# Designing a minibinder against an RND transporter

The target is an RND transporter from Methylorubrum extorquens, possibly a single domain of it.

Target sequence: MRKISPLALAALLALAGPAWAQSVKAIVTKVDQVAGKVTLDHERIPKLDMDAMTMAYKVKDPAMLKDLKSGDKVDFEVDEADGQYTVTKIRKAK

Starting binder: SYERRKRQLLFMLNNAGDDLEEIIEILRNLRRAIERADDGEDIGELKELYEEVLRKYEERARRRQ

This is the structural model for those sequences.
Amino acid sequence: MRKISPLALAALLALAGPAWAQSVKAIVTKVDQVAGKVTLDHERIPKLDMDAMTMAYKVKDPAMLKDLKSGDKVDFEVDEADGQYTVTKIRKAK
Amino acid sequence: SYERRKRQLLFMLNNAGDDLEEIIEILRNLRRAIERADDGEDIGELKELYEEVLRKYEERARRRQ
């Protein structure tokens, strides 16, 4: 049985510090676990020159959607690669 | 820029596929952006994107019957 070390978790959070500065705030409006998509009502993403909008995005790993539901406030990261937008990180916010 | 916004839009449309609800949300976002544009902004790009998305919506709605 695999055990998670508190020190390993803390180290991951420390490494994510700059990534949080690049996070975008959103509200989840729909989760489609089967399609591996989440619909986000998100703020403007200045680095991508993307306006605030409500859009569906594919996630990198459908397991990321497991605990999300409509109405959740989240912080998320999106990458542009090979002409696609993919959500690479998403977490509930307070 | 217009070229970046167009590329972003086309990727979102490709990701939506035939899901008319996702396409309608794109139209709503574009209409909101046009309505909120300041007088000094060039909304011609947004209007072109809106018309392109509307055309694709109408094509897909017609094929779905």
């Amino acid at each position: 049985m695999r055990k998670i070390s508190p020190l390993a978790l803390a180290a991951l959070l420390a490494l994510a510090g700059p990534a949080w500065a690049q996070s975008v705030k959103a509200i989840v409006t729909k989760v489609d676990q089967v399609a591996g998509k989440v619909t986000l009502d998100h703020e403007r993403i200045p680095k991508l020159d993307m306006d605030a909008m409500t859009m569906a995005y594919k996630v990198k790993d459908p397991a990321m959607l497991k605990d999300l539901k409509s109405g959740d406030k989240v912080d998320f990261e999106v990458d542009e690669a090979d002409g696609q937008y993919t959500v690479t990180k998403i977490r509930k916010a307070k | 820029s217009y070229e970046r916004r167009k590329r972003q839009l086309l990727f979102m449309l490709n990701n939506a596929g035939d899901d008319l609800e996702e396409i309608i949300e794109i139209l709503r976002n574009l209409r909101r952006a046009i309505e909120r544009a300041d007088d000094g902004e060039d909304i011609g790009e947004l209007k072109e994107l809106y018309e392109e998305v509307l055309r694709k919506y109408e094509e897909r709605a017609r094929r779905r019957q």

All structures and outcomes here are computed: each verdict rests on a model's assessment of the interface, not on an experiment.

1. F11T greatly increased predicted affinity over the starting design, which had no reliable binding pose. Thr11, in the binder's first helix, sat against target Gly83, Gln84 and Tyr85. The smaller side chain may have been easier to accommodate in this sequence background. This mutant became the current lead.

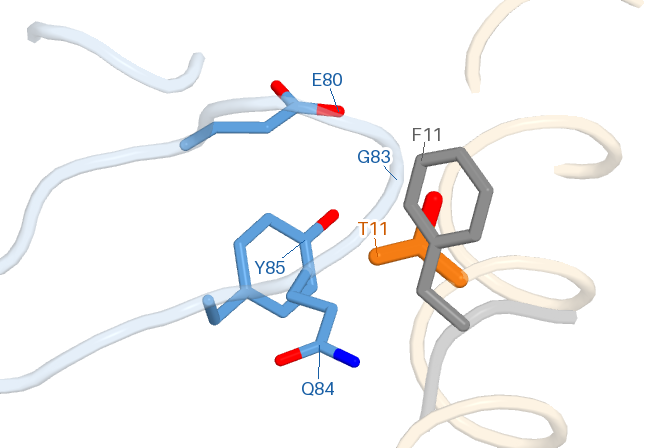
F11T beside target Glu80, Gly83, Gln84 and Tyr85, with the old side chain gray, the new one orange and target residues blue. The close-ups each come from a single predicted structure, whose polar contacts are dashed; the text counts only contacts that most of the models share.

2. With T11R/E22D/I26E, predicted affinity was far lower, and the binder could not be placed reliably. In the current lead's second helix, Glu22 formed a salt bridge with target Lys37, and Ile26 rested on target Met55. A long arginine at 11 or a charge beside that methionine could have disturbed packing, but their effects were not separated.

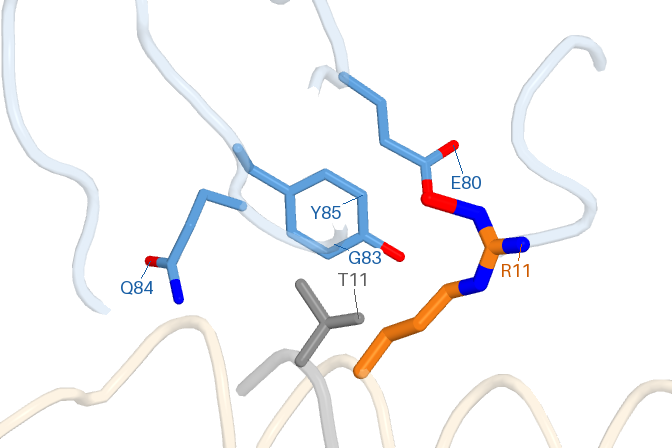
T11R beside target Glu80, Gly83, Gln84 and Tyr85.

3. Q8M/N15L/E25D sharply decreased predicted affinity and left no dependable pose. Binder Gln8 had hydrogen-bonded to the backbone of target Leu48 and Asp49, and binder Asn15 to that of target Tyr85. Methionine and leucine lack the amides for such bonds, a plausible cause. Binder Glu25 had only grazed target Thr54.

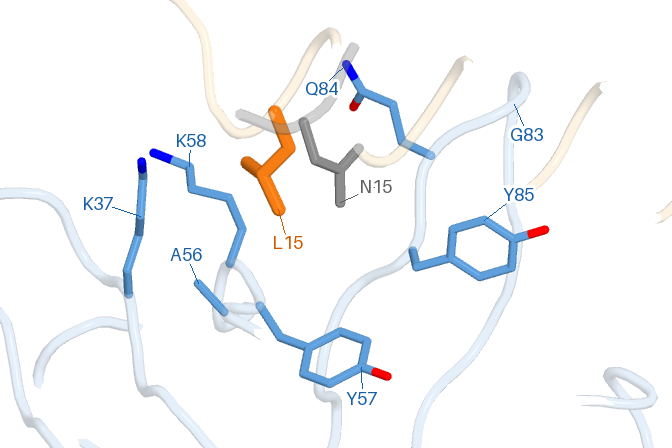
N15L near target Lys37, Ala56, Gln84 and Tyr85.

4. For T11R/N29S/D42E, predicted affinity was much lower, with the pose uncertain. Binder Asn29 had contacted target Met53 and hydrogen-bonded to the backbone of target Thr54, which serine may be too short to reach. Arg11 was again a suspect, while position 42, in the third helix, had made no lasting target contact.

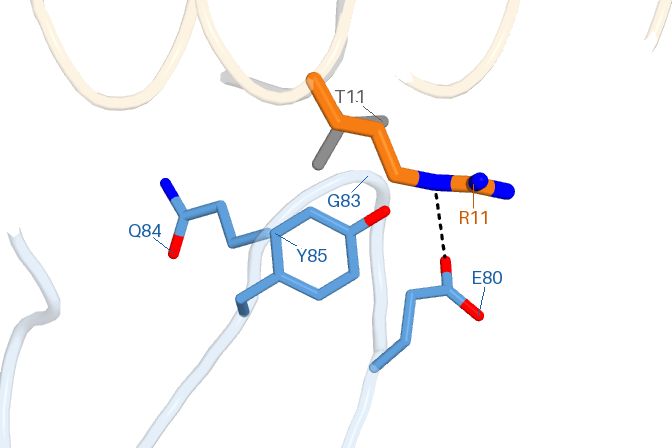
T11R with target Glu80 and Gly83 through Tyr85.

5. A16E/E21W brought a large decrease in predicted affinity, and no clear binding mode emerged. Tryptophan removed the charge that had paired binder Glu21 with target Lys30. Binder Ala16 had lightly touched target Lys37, and either larger side chain might have crowded this region.

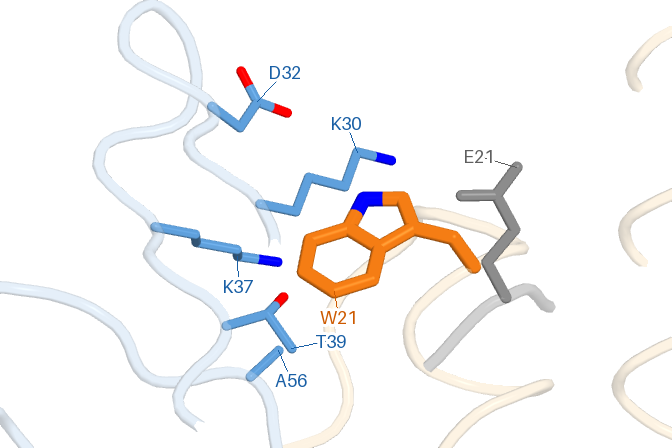
E21W near target Lys30, Asp32 and Lys37.

6. Predicted affinity for R7K/T11R/I26E was far lower, again without a trustworthy pose. Lysine kept the positive charge with which binder Arg7 had paired with target Glu80. The other replacements put charges at packing positions and seemed likelier causes, although neither was tested alone.

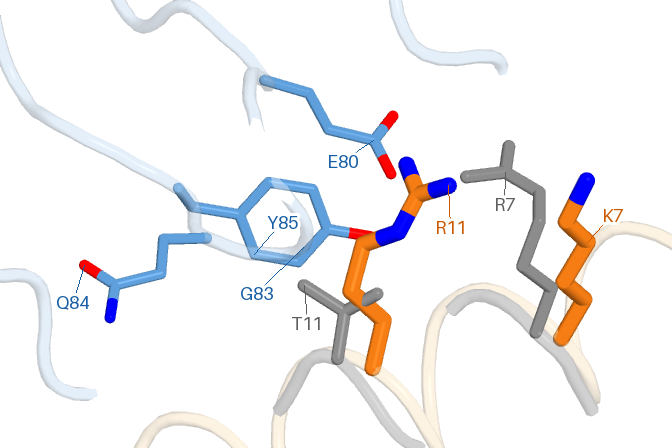
T11R and R7K laid onto the earlier design's pose, beside target Glu80, Gly83, Gln84 and Tyr85.

7. R7V decreased predicted affinity. The salt bridge to target Glu80 disappeared, and the short, uncharged valine made no stable contact in its place. Hydrogen bonds from binder Arg4 and Asn15 to the backbones of target Asp49 and Tyr85, respectively, were also lost. Arg7 therefore probably helped position the first helix as a whole.

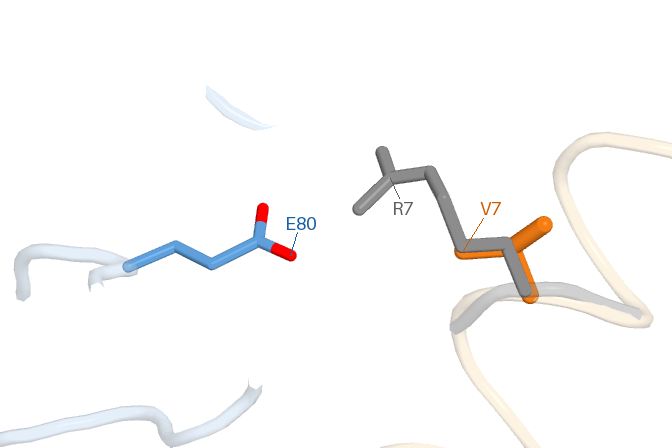
R7V beside target Glu80.

8. L10G/T11F/E22D increased predicted affinity. Gly10 brushed target Gly83, where leucine had made no consistent contact, and Phe11 added target Glu80 to the residues threonine had covered. Asp22 formed salt bridges with both target Lys30 and Lys37. Binder Asn15 gained packing and Ala16 a backbone hydrogen bond, while Arg4 lost its bond to target Asp49 and Ile26 its contact with target Met55. Phenylalanine had fared poorly at 11 in the starting design, so its value apparently depended on the accompanying replacements, perhaps because Gly10 allowed a closer approach. All three were carried into the current lead.

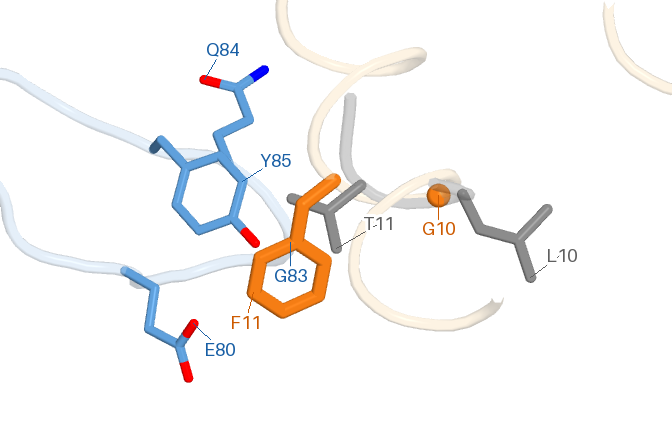
T11F and L10G beside target Glu80, Gly83, Gln84 and Tyr85.

9. With R5E/N15S/D19L, predicted affinity decreased steeply, and the pose became uncertain. Glu5 reversed a charge that had paired with target Asp51. Ser15 shortened a side chain that had lain against target Met55 and Tyr85 and bonded to the latter's backbone. Any relief from removing binder Asp19, a loop residue near the like-charged target Asp32, was evidently insufficient.

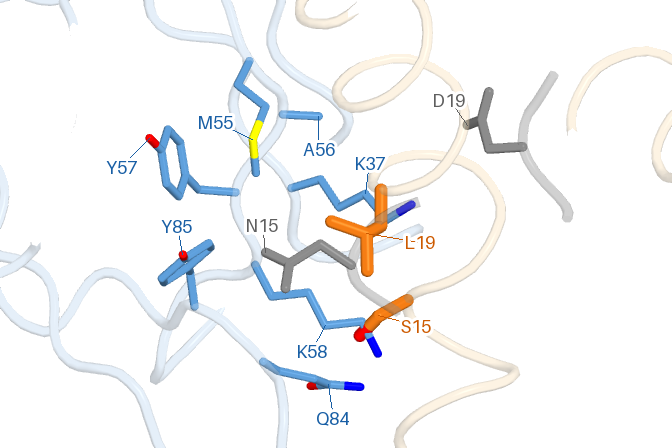
N15S and D19L laid onto the earlier design's pose, with target Lys37, Met55, Ala56 and Tyr85.

10. E21Q left predicted affinity essentially unchanged. The salt bridge to target Lys30 gave way to a glancing contact, while binder Arg4 regained its hydrogen bond to the backbone of target Asp49. The charge at 21 thus appeared dispensable in this background. The replacement was not kept.

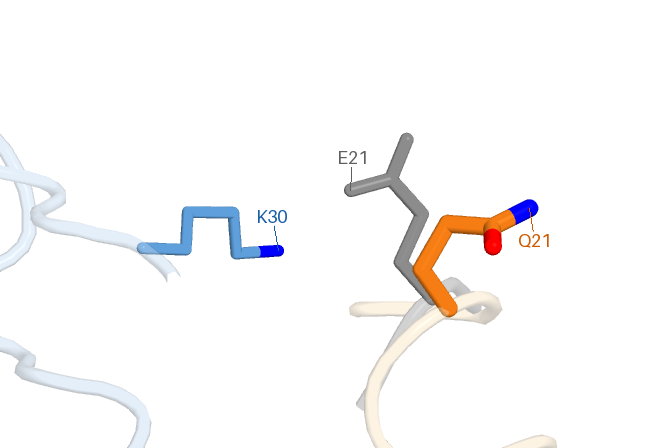
E21Q beside target Lys30.

11. The N14Y/N15I/N29W mutant had far lower predicted affinity and no convincing placement. The three asparagines had hydrogen-bonded to the backbones of target Gly83, Tyr85 and Thr54, respectively. Compact amides suit exposed backbone, so lost bonds, added bulk or both could have been responsible.

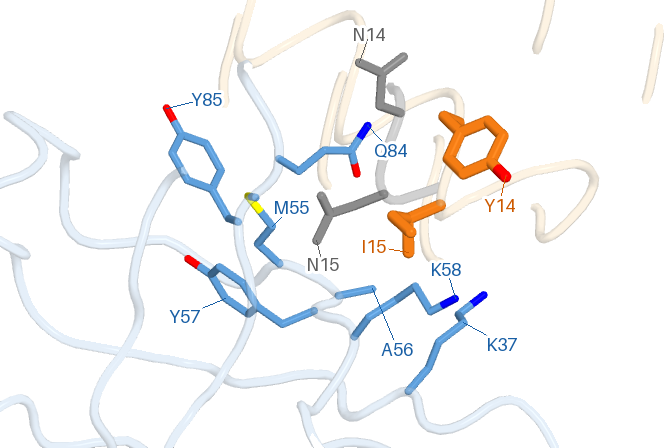
N15I and N14Y near target Lys37, Met55, Gln84 and Tyr85.

12. N14D/A16L/D22S greatly decreased predicted affinity, leaving the binding mode unresolved. Ser22 lacked the charge that had engaged target Lys30 and Lys37, and Asp14 could not donate a side-chain hydrogen bond to target Gly83. Leu16 may also have obstructed the binder backbone's approach to target Lys37. The share of each was unknown.

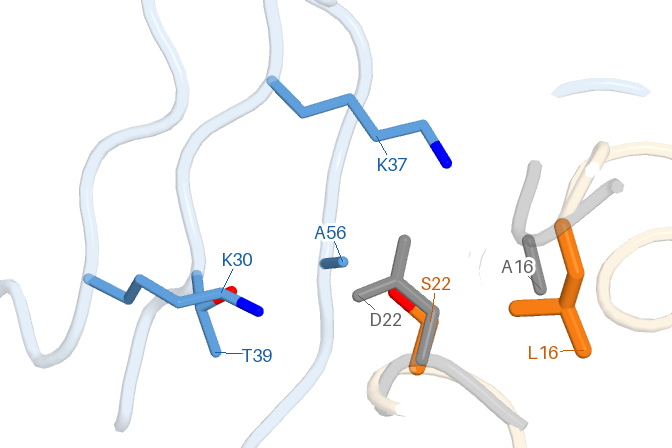
D22S and A16L laid onto the earlier design's pose, with target Lys30, Lys37, Thr39 and Ala56.

13. After N14A, predicted affinity was about the same. Alanine gave up the hydrogen bond to target Gly83 and only skimmed that residue and Gln84. Losing this bond was therefore unlikely, by itself, to explain mutants 11 and 12. The current lead retained Asn14.

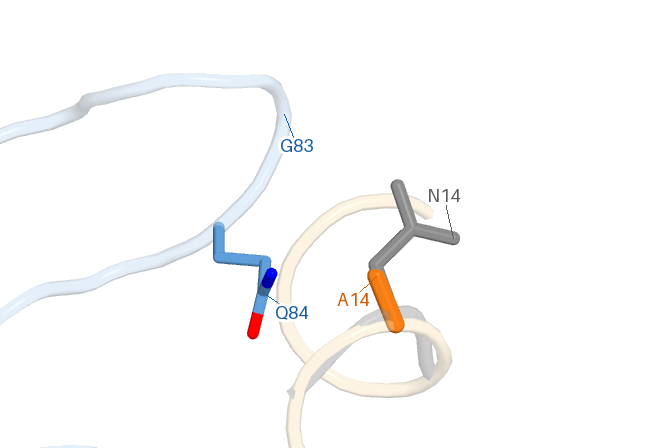
N14A beside target Gly83 and Gln84.

14. Predicted affinity for E25L/D42E was higher. Binder Glu25 had rested on target Thr54, whereas Leu25 also reached Met55, and binder Arg4 recovered its bond to the backbone of target Asp49. Position 42 made no persistent target contact before or after. Nonpolar packing by leucine was a plausible explanation, though it was not isolated. Both replacements entered the current lead.

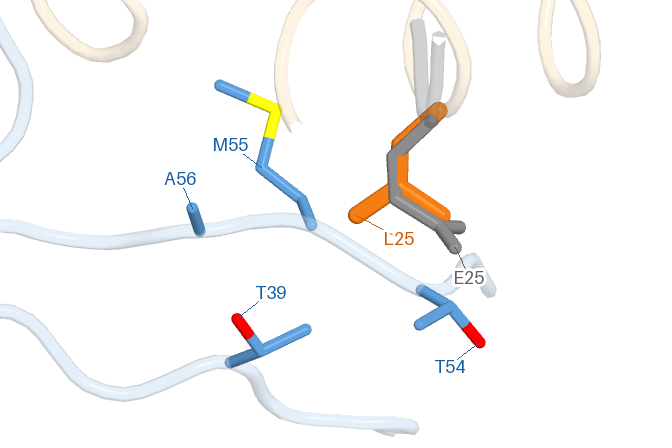
E25L near target Thr39, Thr54, Met55 and Ala56.

15. Q8Y/F11H/N15D gave much lower predicted affinity. Tyr8 traded glutamine's bonds to the target backbone for packing against target Met50, Met53 and Tyr85 and a hydrogen bond to Asp51. His11 bonded to target Tyr85 but lost Gln84, and Asp15 lost its hydrogen bonds to target Lys37 and Ala56 and its packing against Met55 and Tyr85. Binder Arg4 and Arg5 gained salt bridges to target Asp51, but binder Asn14 and Ala16 lost hydrogen bonds. The new contacts apparently could not compensate for the disrupted ones.

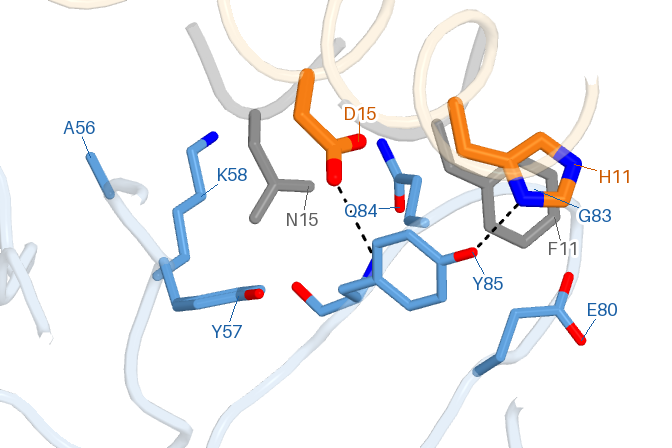
N15D and F11H near target Ala56, Glu80, Gln84 and Tyr85.

16. With F11W, predicted affinity decreased. Tryptophan covered the same target residues as phenylalanine, but binder Arg7 lost its salt bridge to target Glu80. The larger ring may have displaced that pairing, whose loss also accompanied the decrease in mutant 7.

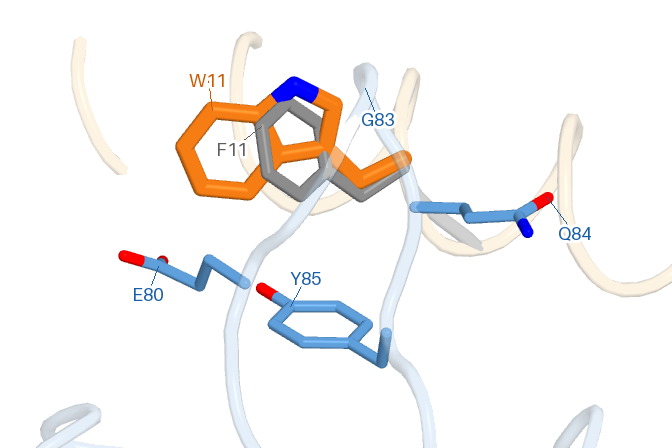
F11W beside target Glu80, Gly83, Gln84 and Tyr85.

Mutant 14 was the best design overall, with a confidently modelled interface and far higher predicted affinity than the start. Its net replacements were L10G/E22D/E25L/D42E, since position 11 had returned to phenylalanine.

Final binder: SYERRKRQLGFMLNNAGDDLEDIILILRNLRRAIERADDGEEIGELKELYEEVLRKYEERARRRQ

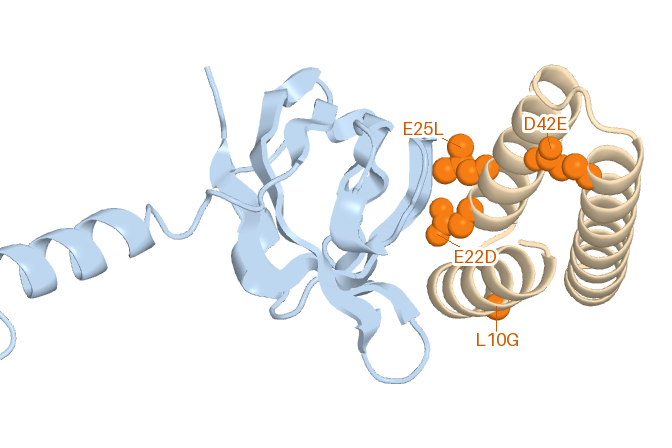
The final complex, with the target pale blue, the binder pale orange and side chains that differ from the start as orange spheres.

The predictions favored a binder that combined hydrogen bonds to the target backbone with closely fitted packing. Amide side chains supplied the bonds: Gln8 to target Leu48 and Asp49, Asn15 to target Ala56 and Tyr85, and Asn29 to target Thr54. Nonpolar Met12 and Leu25 covered the surface around target Met55, and Phe11, in the company of Gly10 and Asp22, lay against target Glu80 and Gly83 through Tyr85. A long, positive Arg7 met target Glu80, while an acidic residue at 22 and the backbone of the small Ala16 met target Lys37.

The predictions tolerated glutamine at binder position 21 and alanine at 14, but disfavored valine at 7 and tryptophan at 11. They also argued against arginine at 11, a negative charge at 26, bulk at 16, and loss of the amides at 8, 15 and 29 or the acid at 22, although those warnings came only from mutants with several replacements.